Target, 40S ribosomal protein S27A from Pentapetalae (possibly a single domain of it): MHKYDEALQEGMCCVVNGIFVKTSSGKTIALEVKCSDTIGNVKAMIQNKEGISPDEQVVIFNKMVPEDIDTLTYFYIKNESTLTLITKSKGDANICPDL

Starting binder, an antibody Fv: VH: EVQLLESGGGLVQPGGSLRLSCAASGFTLDDYKMSWVRQAPGKGLEWVSAIYWFVGITYYADSVKGRFTISRDNSKNTLYLQMNSLRAEDTAVYYCAKHARRSRTFDFWGQGTLVTVSS VL: DIQMTQSPSSLSASVGDRVTITCRASQSTPGGLNWYQQKPGKAPKLLIYANDKLHSGVPSRFSGSGSGTDFTLTISSLQPEDFATYYCQQFYGQLATFGQGTKVEIK

Structure prediction before any mutation:
Amino acid sequence: MHKYDEALQEGMCCVVNGIFVKTSSGKTIALEVKCSDTIGNVKAMIQNKEGISPDEQVVIFNKMVPEDIDTLTYFYIKNESTLTLITKSKGDANICPDL
Amino acid sequence: EVQLLESGGGLVQPGGSLRLSCAASGFTLDDYKMSWVRQAPGKGLEWVSAIYWFVGITYYADSVKGRFTISRDNSKNTLYLQMNSLRAEDTAVYYCAKHARRSRTFDFWGQGTLVTVSS
Amino acid sequence: DIQMTQSPSSLSASVGDRVTITCRASQSTPGGLNWYQQKPGKAPKLLIYANDKLHSGVPSRFSGSGSGTDFTLTISSLQPEDFATYYCQQFYGQLATFGQGTKVEIK
Repeated sequence: MHKYDEALQEGMCCVVNGIFVKTSSGKTIALEVKCSDTIGNVKAMIQNKEGISPDEQVVIFNKMVPEDIDTLTYFYIKNESTLTLITKSKGDANICPDL
Repeated sequence: EVQLLESGGGLVQPGGSLRLSCAASGFTLDDYKMSWVRQAPGKGLEWVSAIYWFVGITYYADSVKGRFTISRDNSKNTLYLQMNSLRAEDTAVYYCAKHARRSRTFDFWGQGTLVTVSS
Repeated sequence: DIQMTQSPSSLSASVGDRVTITCRASQSTPGGLNWYQQKPGKAPKLLIYANDKLHSGVPSRFSGSGSGTDFTLTISSLQPEDFATYYCQQFYGQLATFGQGTKVEIK
């Protein structure tokens, strides 16, 4: 395989080809991603796999809540990182999850 | 028509407590992060604390960690800052500020409320 | 710890002058740098975001430049309403840091 494959140089800039998303139901979703993907891209992938609208999704990593425009690199989300997904309730007061 | 209105400032002795409120209107708070930013008289801006409204995850500047608690009440669209163990260096105008979703900015600010910590 | 240092801390200028304010961050962040204007007794207002992008309603005499750790705010022709204090600001992760401010005064 070429030196530019997905196993390209951990620790140089970003070596991310797969991440996990754990849902509130306990389900774990595997996503194929790139360093340049944003949280908005991740939310679209989740929508494609699970049918959850991106505007209902809250993605959490390491007690951080990135914005849709943030890249995986910005939050040091690496290959095989696990993100947490919480789904919003429409129109109701929200309960603060302790994370 | 975003509106942010701080209240609850006043004079308090060192070691005392005070609770600030920020009443918000004109936007759906669930979609946003909110912060407190303070400014000591004649000094610059200092970020204090933030909350991700929907999930309730909070962050604090080291200078206030363990003494201040940020919180919110969805039913009243109100952000709070509980300030305990107050010190003279906490004297400042306290602003609440809304984070933008599409840029990493504080795009709207309240008018501020003054907290004075003095004997 | 991210520190942001503005230069100068204050300056005096005349209407029509070109004014340049610099901001240096102790480390780089991909989040971009913002500039705010604050007039006495009032809350700050956003001027520039993402290093060089003009916020809605901000006059075109304001511009931002820079990347990495070194950033500049420029006012091409100073107007009477521009006498204020200017702050740079960045996010590092979920934390926000402001520069110390630069006060622009009438000469």

Residues are numbered sequentially along each chain, not by an antibody scheme. All structures and binding outcomes here came from computation, and none was measured.

The starting site had a hydrophobic center. Heavy-chain Tyr52, Phe54, Val55 and Ile57, in CDR-H2, covered target strand residues Val58, Ile60 and Ile86 and loop residue Val65. Around them, heavy-chain Asp31, Lys33 and Arg104 formed salt bridges with target Lys88, Glu67 and Asp70, respectively. The light chain rested on the target's helical Tyr74 and Phe75.

Predicted binding strength for the light-chain p.Gly93Arg variant, in CDR-L3, was higher than for the starting design. Glycine had only grazed target Tyr74 and Phe75. In a shifted pose, arginine lay against both and against Tyr76, hydrogen bonding to Tyr76 and the Tyr74 backbone. Its long side chain probably filled unused space beside these rings. This variant became the parent sequence.

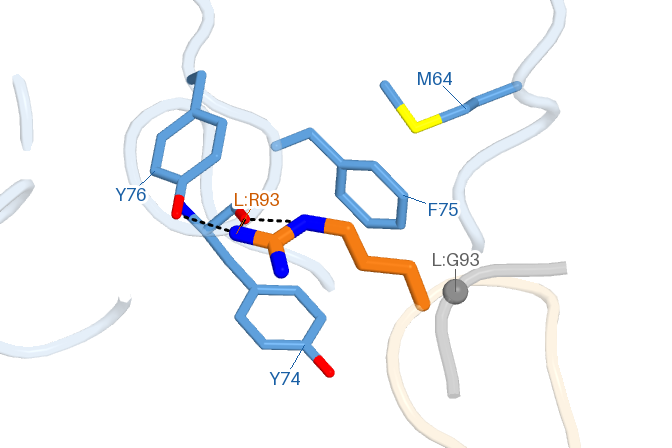
Light-chain p.Gly93Arg beside target Tyr74, Phe75 and Tyr76, with the old side chain in gray, the new in orange and target residues in blue. Each close-up shows one of several predicted models, with close polar atoms joined by dashes; the text counts only contacts that most of the models share.

Relative to the parent sequence, heavy-chain p.Arg104Lys, in CDR-H3, did not appreciably alter the modelled association. Lysine kept arginine's contact with target Ile69 and salt bridge to Asp70, and also reached Glu67, while light-chain Gln94 let go of target Met64 and Val65. Either long, positive side chain seemed to suit this acidic patch. The parent sequence was unchanged.

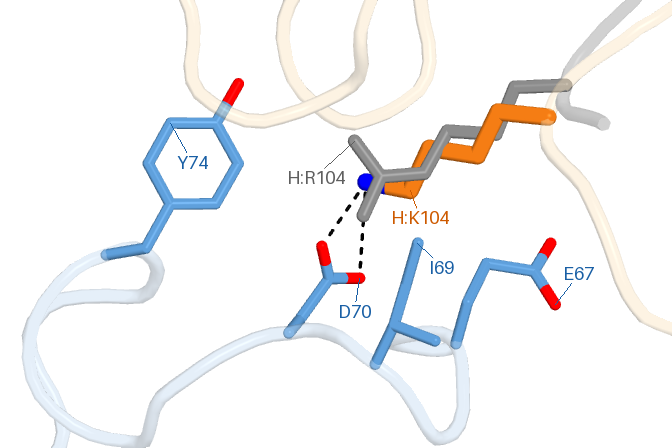
Heavy-chain p.Arg104Lys near target Glu67, Ile69 and Asp70.

With heavy-chain p.Val55Trp engineered in, the binder was predicted to be a far looser partner. Valine had sat against target Ile60, but the variant could not be placed reliably on the target. The large indole may have crowded a spot suited to a compact side chain. The mutation was dropped.

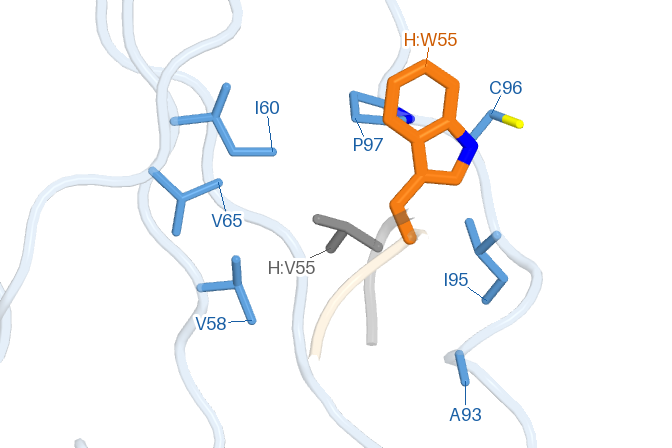
Heavy-chain p.Val55Trp with target residues including Val58, Ile60 and Val65.

Once heavy-chain p.Arg104Asp was made, the computed interaction was severely undermined, and no dependable pose emerged. Arginine had touched target Ile69 and paired with Asp70. A short, negative side chain would forfeit that pairing and probably repel Asp70 and Glu67, which would explain why lysine was tolerated and aspartate was not. Arginine stayed.

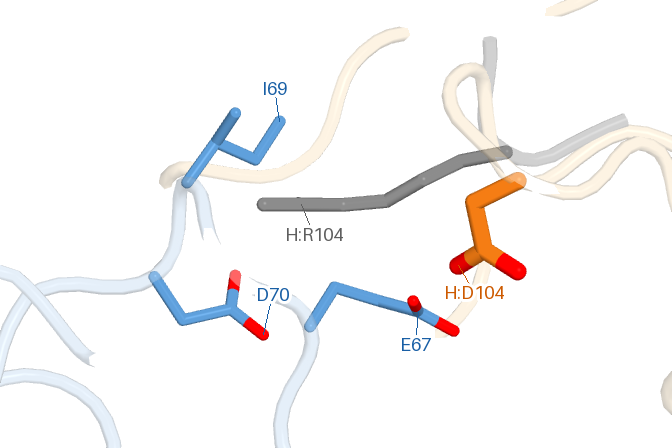
Heavy-chain p.Arg104Asp near target Glu67, Ile69 and Asp70, with the variant laid onto the parent's pose.

Heavy-chain p.Asp30Glu, in CDR-H1, weakened predicted binding. Aspartate had only brushed target Lys88, and glutamate made no lasting contact in a shifted pose. So small a contact change did not explain the loss, but keeping the charge was evidently not enough. The mutation was discarded.

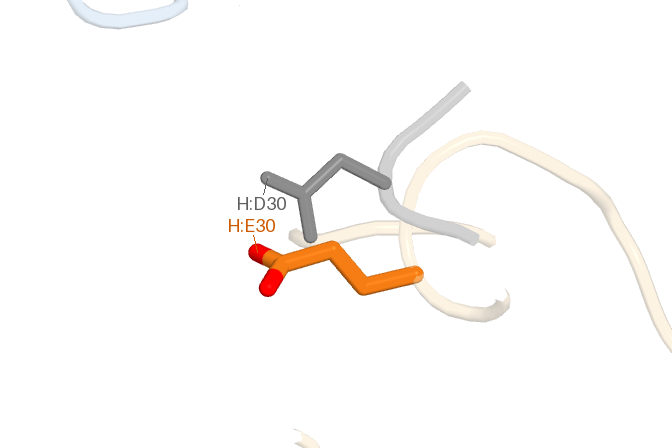
Heavy-chain p.Asp30Glu, with the old binder laid onto the new pose and no target residue close enough to draw.

With light-chain p.Arg93Phe in place, the binder appeared in the model to roughly match the parent sequence. The pose shifted, and phenylalanine gave up arginine's side-chain hydrogen bonds. It still covered target Tyr74, Phe75 and Tyr76, kept the backbone hydrogen bond to Tyr74 and added Met64. This suggested that covering the aromatic patch mattered more than charge. Arginine was retained.

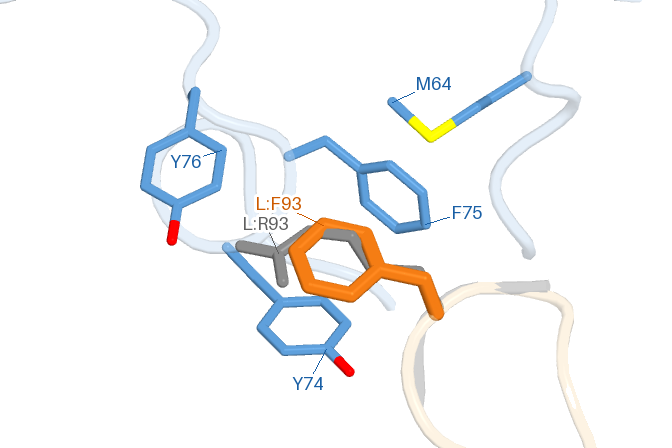
Light-chain p.Arg93Phe among target Met64, Tyr74, Phe75 and Tyr76.

For the variant combining heavy-chain p.Phe54Ile with light-chain p.Gln94Asn, predicted binding strength was lower than for the parent sequence. Phe54 had lain across target Val58, Ile86 and Lys88, while Gln94 had touched Met64 and hydrogen bonded to the Val65 backbone. Both replacements had less reach, but the variant's placement was uncertain and their effects could not be separated. Neither was kept.

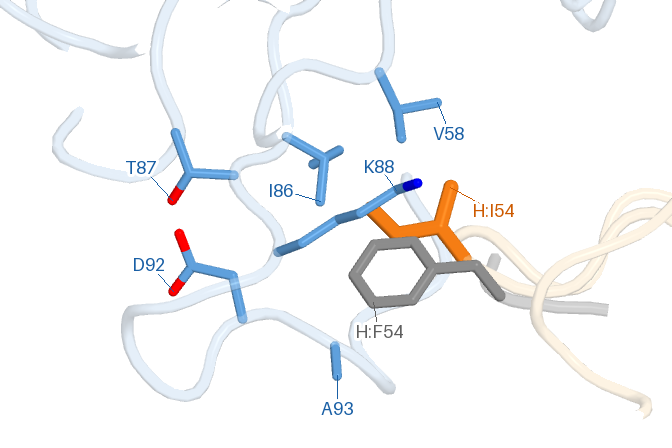
Heavy-chain p.Phe54Ile near target Val58, Ile86 and Lys88, with the variant laid onto the parent's pose.

Relative to the parent sequence, heavy-chain p.Phe54Gly greatly weakened the modelled association, leaving no trustworthy pose. Glycine had nothing to replace the ring that covered target Val58, Ile86 and Lys88, and it may also have loosened the loop. As a single mutation, it pointed to Phe54 as an anchor, and phenylalanine stayed.

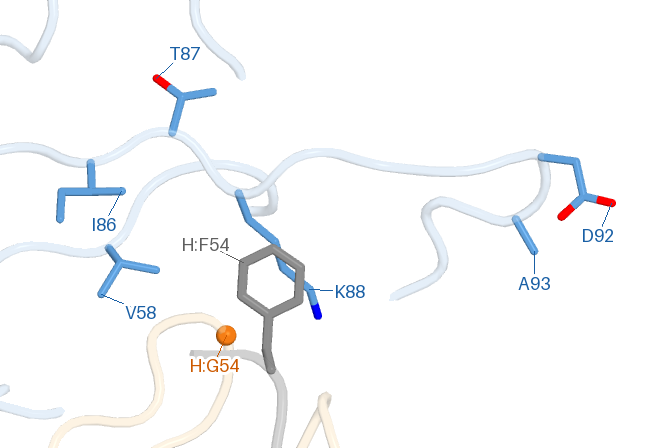
Heavy-chain p.Phe54Gly near target Val58, Ile86, Thr87 and Lys88.

With heavy-chain p.Trp53Tyr and p.Arg104Lys introduced together, the binder was predicted to be a tighter partner. Tryptophan had made no consistent contact, whereas tyrosine settled against target Val58, Val65 and Glu67 and hydrogen bonded to Glu67. Lys104 touched Glu67 and Ile69 and preserved the Asp70 salt bridge. As the pose shifted, heavy-chain Lys33, Phe54 and Val55 gained packing, while light-chain Arg93 and Gln94 gave up some contacts.

Because p.Arg104Lys alone had been neutral, the gain probably came from Tyr53, whose ring and hydroxyl suited the boundary between hydrophobic and acidic surface. Both mutations entered the parent sequence.

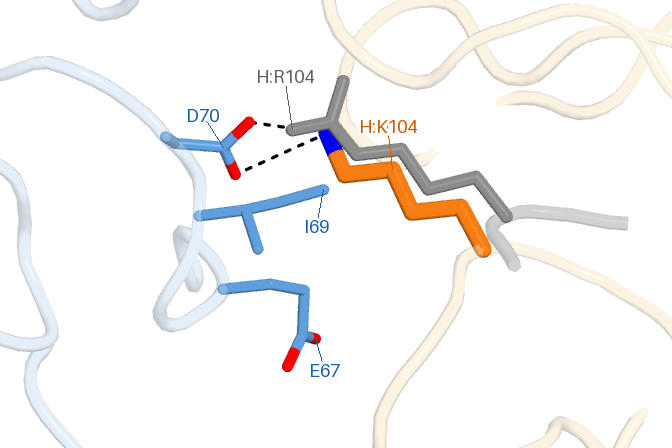
Heavy-chain p.Arg104Lys, one of this variant's mutations, near target Glu67, Ile69 and Asp70.

Once heavy-chain p.His99Lys was made in CDR-H3, the predicted interaction was undermined. Histidine had had no regular partner, and lysine formed a salt bridge with target Glu67. Although heavy-chain Lys33 gained a hydrogen bond to the target Val65 backbone, Tyr53 lost its packing on Glu67 and Arg101 its hydrogen bond to the target Asp55 backbone. Glu67 was already paired with Lys33, so another lysine may have disturbed more than it added. It was not kept.

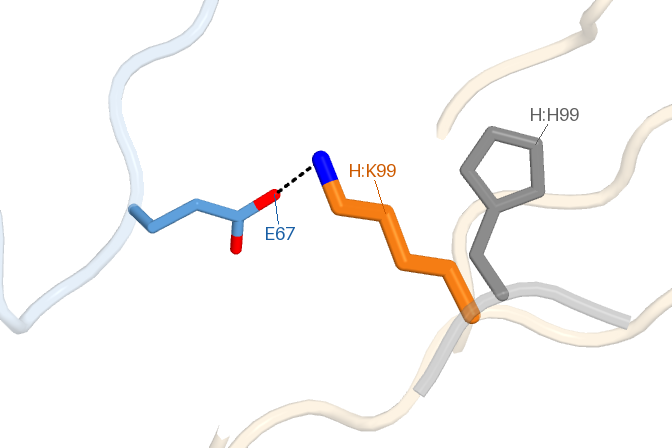
Heavy-chain p.His99Lys beside target Glu67.

Together, heavy-chain p.Arg101Phe and p.Lys104Ala weakened computed binding. At position 101, packing against target Asp55 replaced the hydrogen bond to its backbone. At 104, alanine lost the contacts with Glu67 and Ile69 and the Asp70 salt bridge. Heavy-chain Arg102 also came near the like-charged target Lys43. The loss was consistent with a need for positive charge at 104, though neither mutation was isolated. Both were dropped.

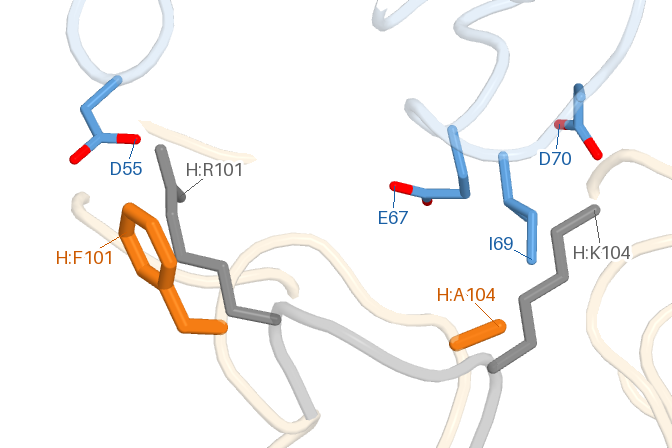
Heavy-chain p.Arg101Phe and p.Lys104Ala near target Asp55, Glu67, Ile69 and Asp70.

With heavy-chain p.Phe54Val in place, the binder was predicted to underperform the parent sequence. Valine still touched target Val58 and Lys88 but no longer reached Ile86 or Thr87. Nearby, heavy-chain Asp30 lost the salt bridge it had by then formed with Lys88, and Lys33 and Tyr53 lost some packing. Taken with the isoleucine and glycine variants, this suggested that the position needed a broad ring, not merely a hydrophobic group. Phe54 remained.

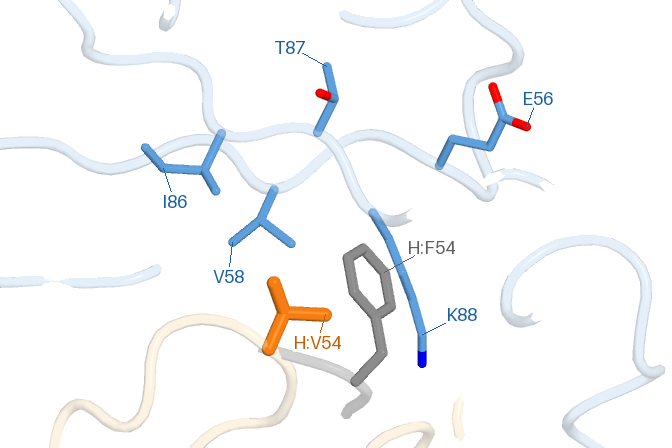
Heavy-chain p.Phe54Val near target Val58, Ile86, Thr87 and Lys88.

For heavy-chain p.Lys33Asn combined with light-chain p.Gly31Val, predicted binding strength was far lower than for the parent sequence, and the complex could not be modelled with confidence. Lys33 had lain against target Glu67 and formed a salt bridge that neutral asparagine could not. Gly31, in CDR-L1, had just skimmed target Ile69, where valine might have been too bulky. Either change could have been responsible, and neither was carried forward.

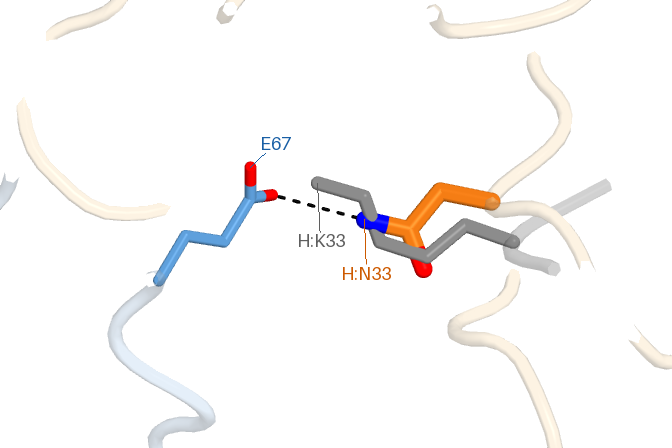
Heavy-chain p.Lys33Asn, one of this variant's mutations, beside target Glu67.

Relative to the parent sequence, heavy-chain p.Asp30Gly weakened the modelled association. The salt bridge to target Lys88 disappeared, and glycine made no persistent contact. The pose shifted, costing heavy-chain Tyr53 its packing on target Glu67 and bringing Arg102 near target Lys43. Since glutamate had also fared worse, aspartate's particular shape may have mattered alongside its charge. Asp30 stayed.

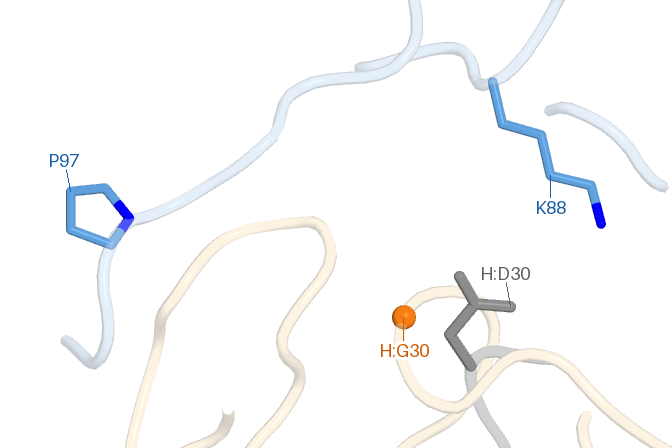
Heavy-chain p.Asp30Gly near target Lys88 and Pro97.

With heavy-chain p.Asp31Phe engineered into CDR-H1, the binder was predicted to be a far tighter partner. Aspartate's salt bridge to target Lys88 gave way to a ring nestled against Lys88, Lys90, Ala93 and Ile95. Heavy-chain Gly26 and Thr28 gained backbone hydrogen bonds to target Asn94, and Thr28 also touched Ala93. The ring probably gave the target's C-terminal loop a nonpolar surface to settle on, while Asp30 still paired with Lys88. This variant became the parent sequence.

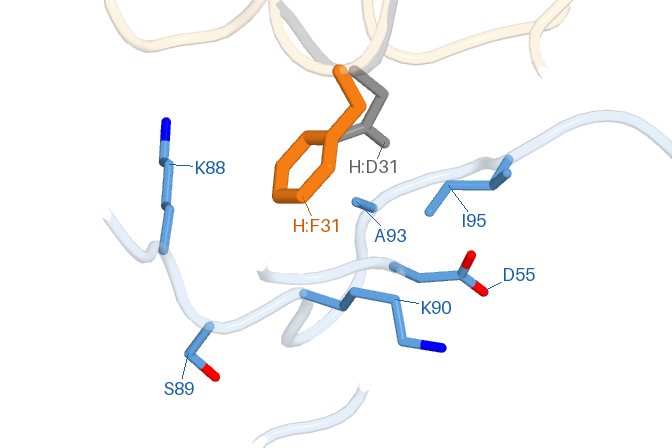
Heavy-chain p.Asp31Phe among target Lys88, Lys90, Ala93 and Ile95, with the old binder laid onto the new pose.

Once heavy-chain p.Thr28Leu and light-chain p.Tyr92Leu were made, the computed interaction was undermined. Thr28 had touched target Ala93 and Asn94 and hydrogen bonded to the Asn94 backbone. Leucine held none of this, heavy-chain Gly26 lost its bond to Asn94, and Phe31 parted from Ala93 and Ile95. Light-chain position 92 only grazed target Tyr74, before and after. The contacts pointed to position 28, though that mutation was not tested alone. Neither was kept.

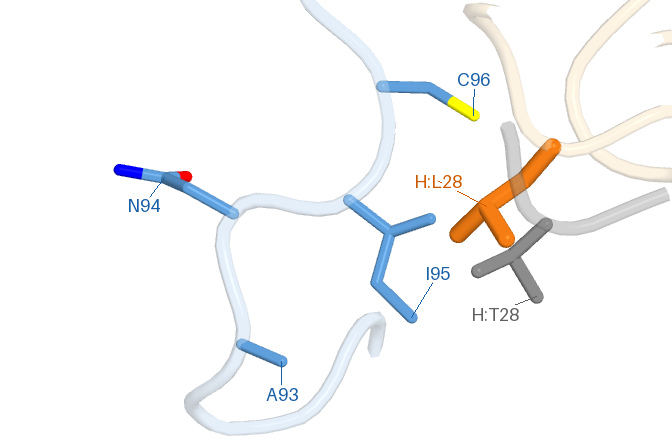
Heavy-chain p.Thr28Leu near target Ala93, Asn94, Ile95 and Cys96.

The best design overall carried heavy-chain p.Asp31Phe, p.Trp53Tyr and p.Arg104Lys with light-chain p.Gly93Arg. It was predicted to bind far better than the starting design, through a confidently modelled interface.

Final sequence: VH: EVQLLESGGGLVQPGGSLRLSCAASGFTLDFYKMSWVRQAPGKGLEWVSAIYYFVGITYYADSVKGRFTISRDNSKNTLYLQMNSLRAEDTAVYYCAKHARRSKTFDFWGQGTLVTVSS VL: DIQMTQSPSSLSASVGDRVTITCRASQSTPGGLNWYQQKPGKAPKLLIYANDKLHSGVPSRFSGSGSGTDFTLTISSLQPEDFATYYCQQFYRQLATFGQGTKVEIK

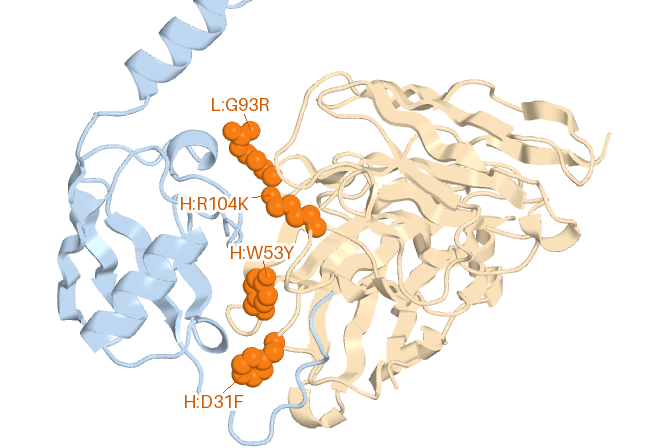
The whole final complex, with the target in pale blue, the binder in pale orange and side chains that differ from the start as orange spheres.

For this target, the predictions favored a CDR-H2 fitted closely to the hydrophobic surface of Val58, Ile60, Val65 and Ile86. That meant phenylalanine at heavy-chain 54, a compact residue at 55 and, probably, tyrosine at 53 reaching target Glu67. Around this center, they favored lysine or arginine at heavy-chain 104 for target Asp70, aspartate at 30 for Lys88 and, less certainly, lysine at 33 for Glu67. The target's C-terminal loop was best engaged by phenylalanine at heavy-chain 31, apparently helped by threonine at 28. Its Tyr74 to Tyr76 patch accepted a large side chain, arginine or phenylalanine, at light-chain 93.

The predictions disfavored shrinking heavy-chain 54, placing tryptophan at 55, reversing the charge at 104, replacing Asp30 and adding a lysine at 99. They also argued against treating every salt bridge as an asset: one added at heavy-chain 99 came with weaker predicted binding, while one traded for packing at 31 brought the largest predicted gain.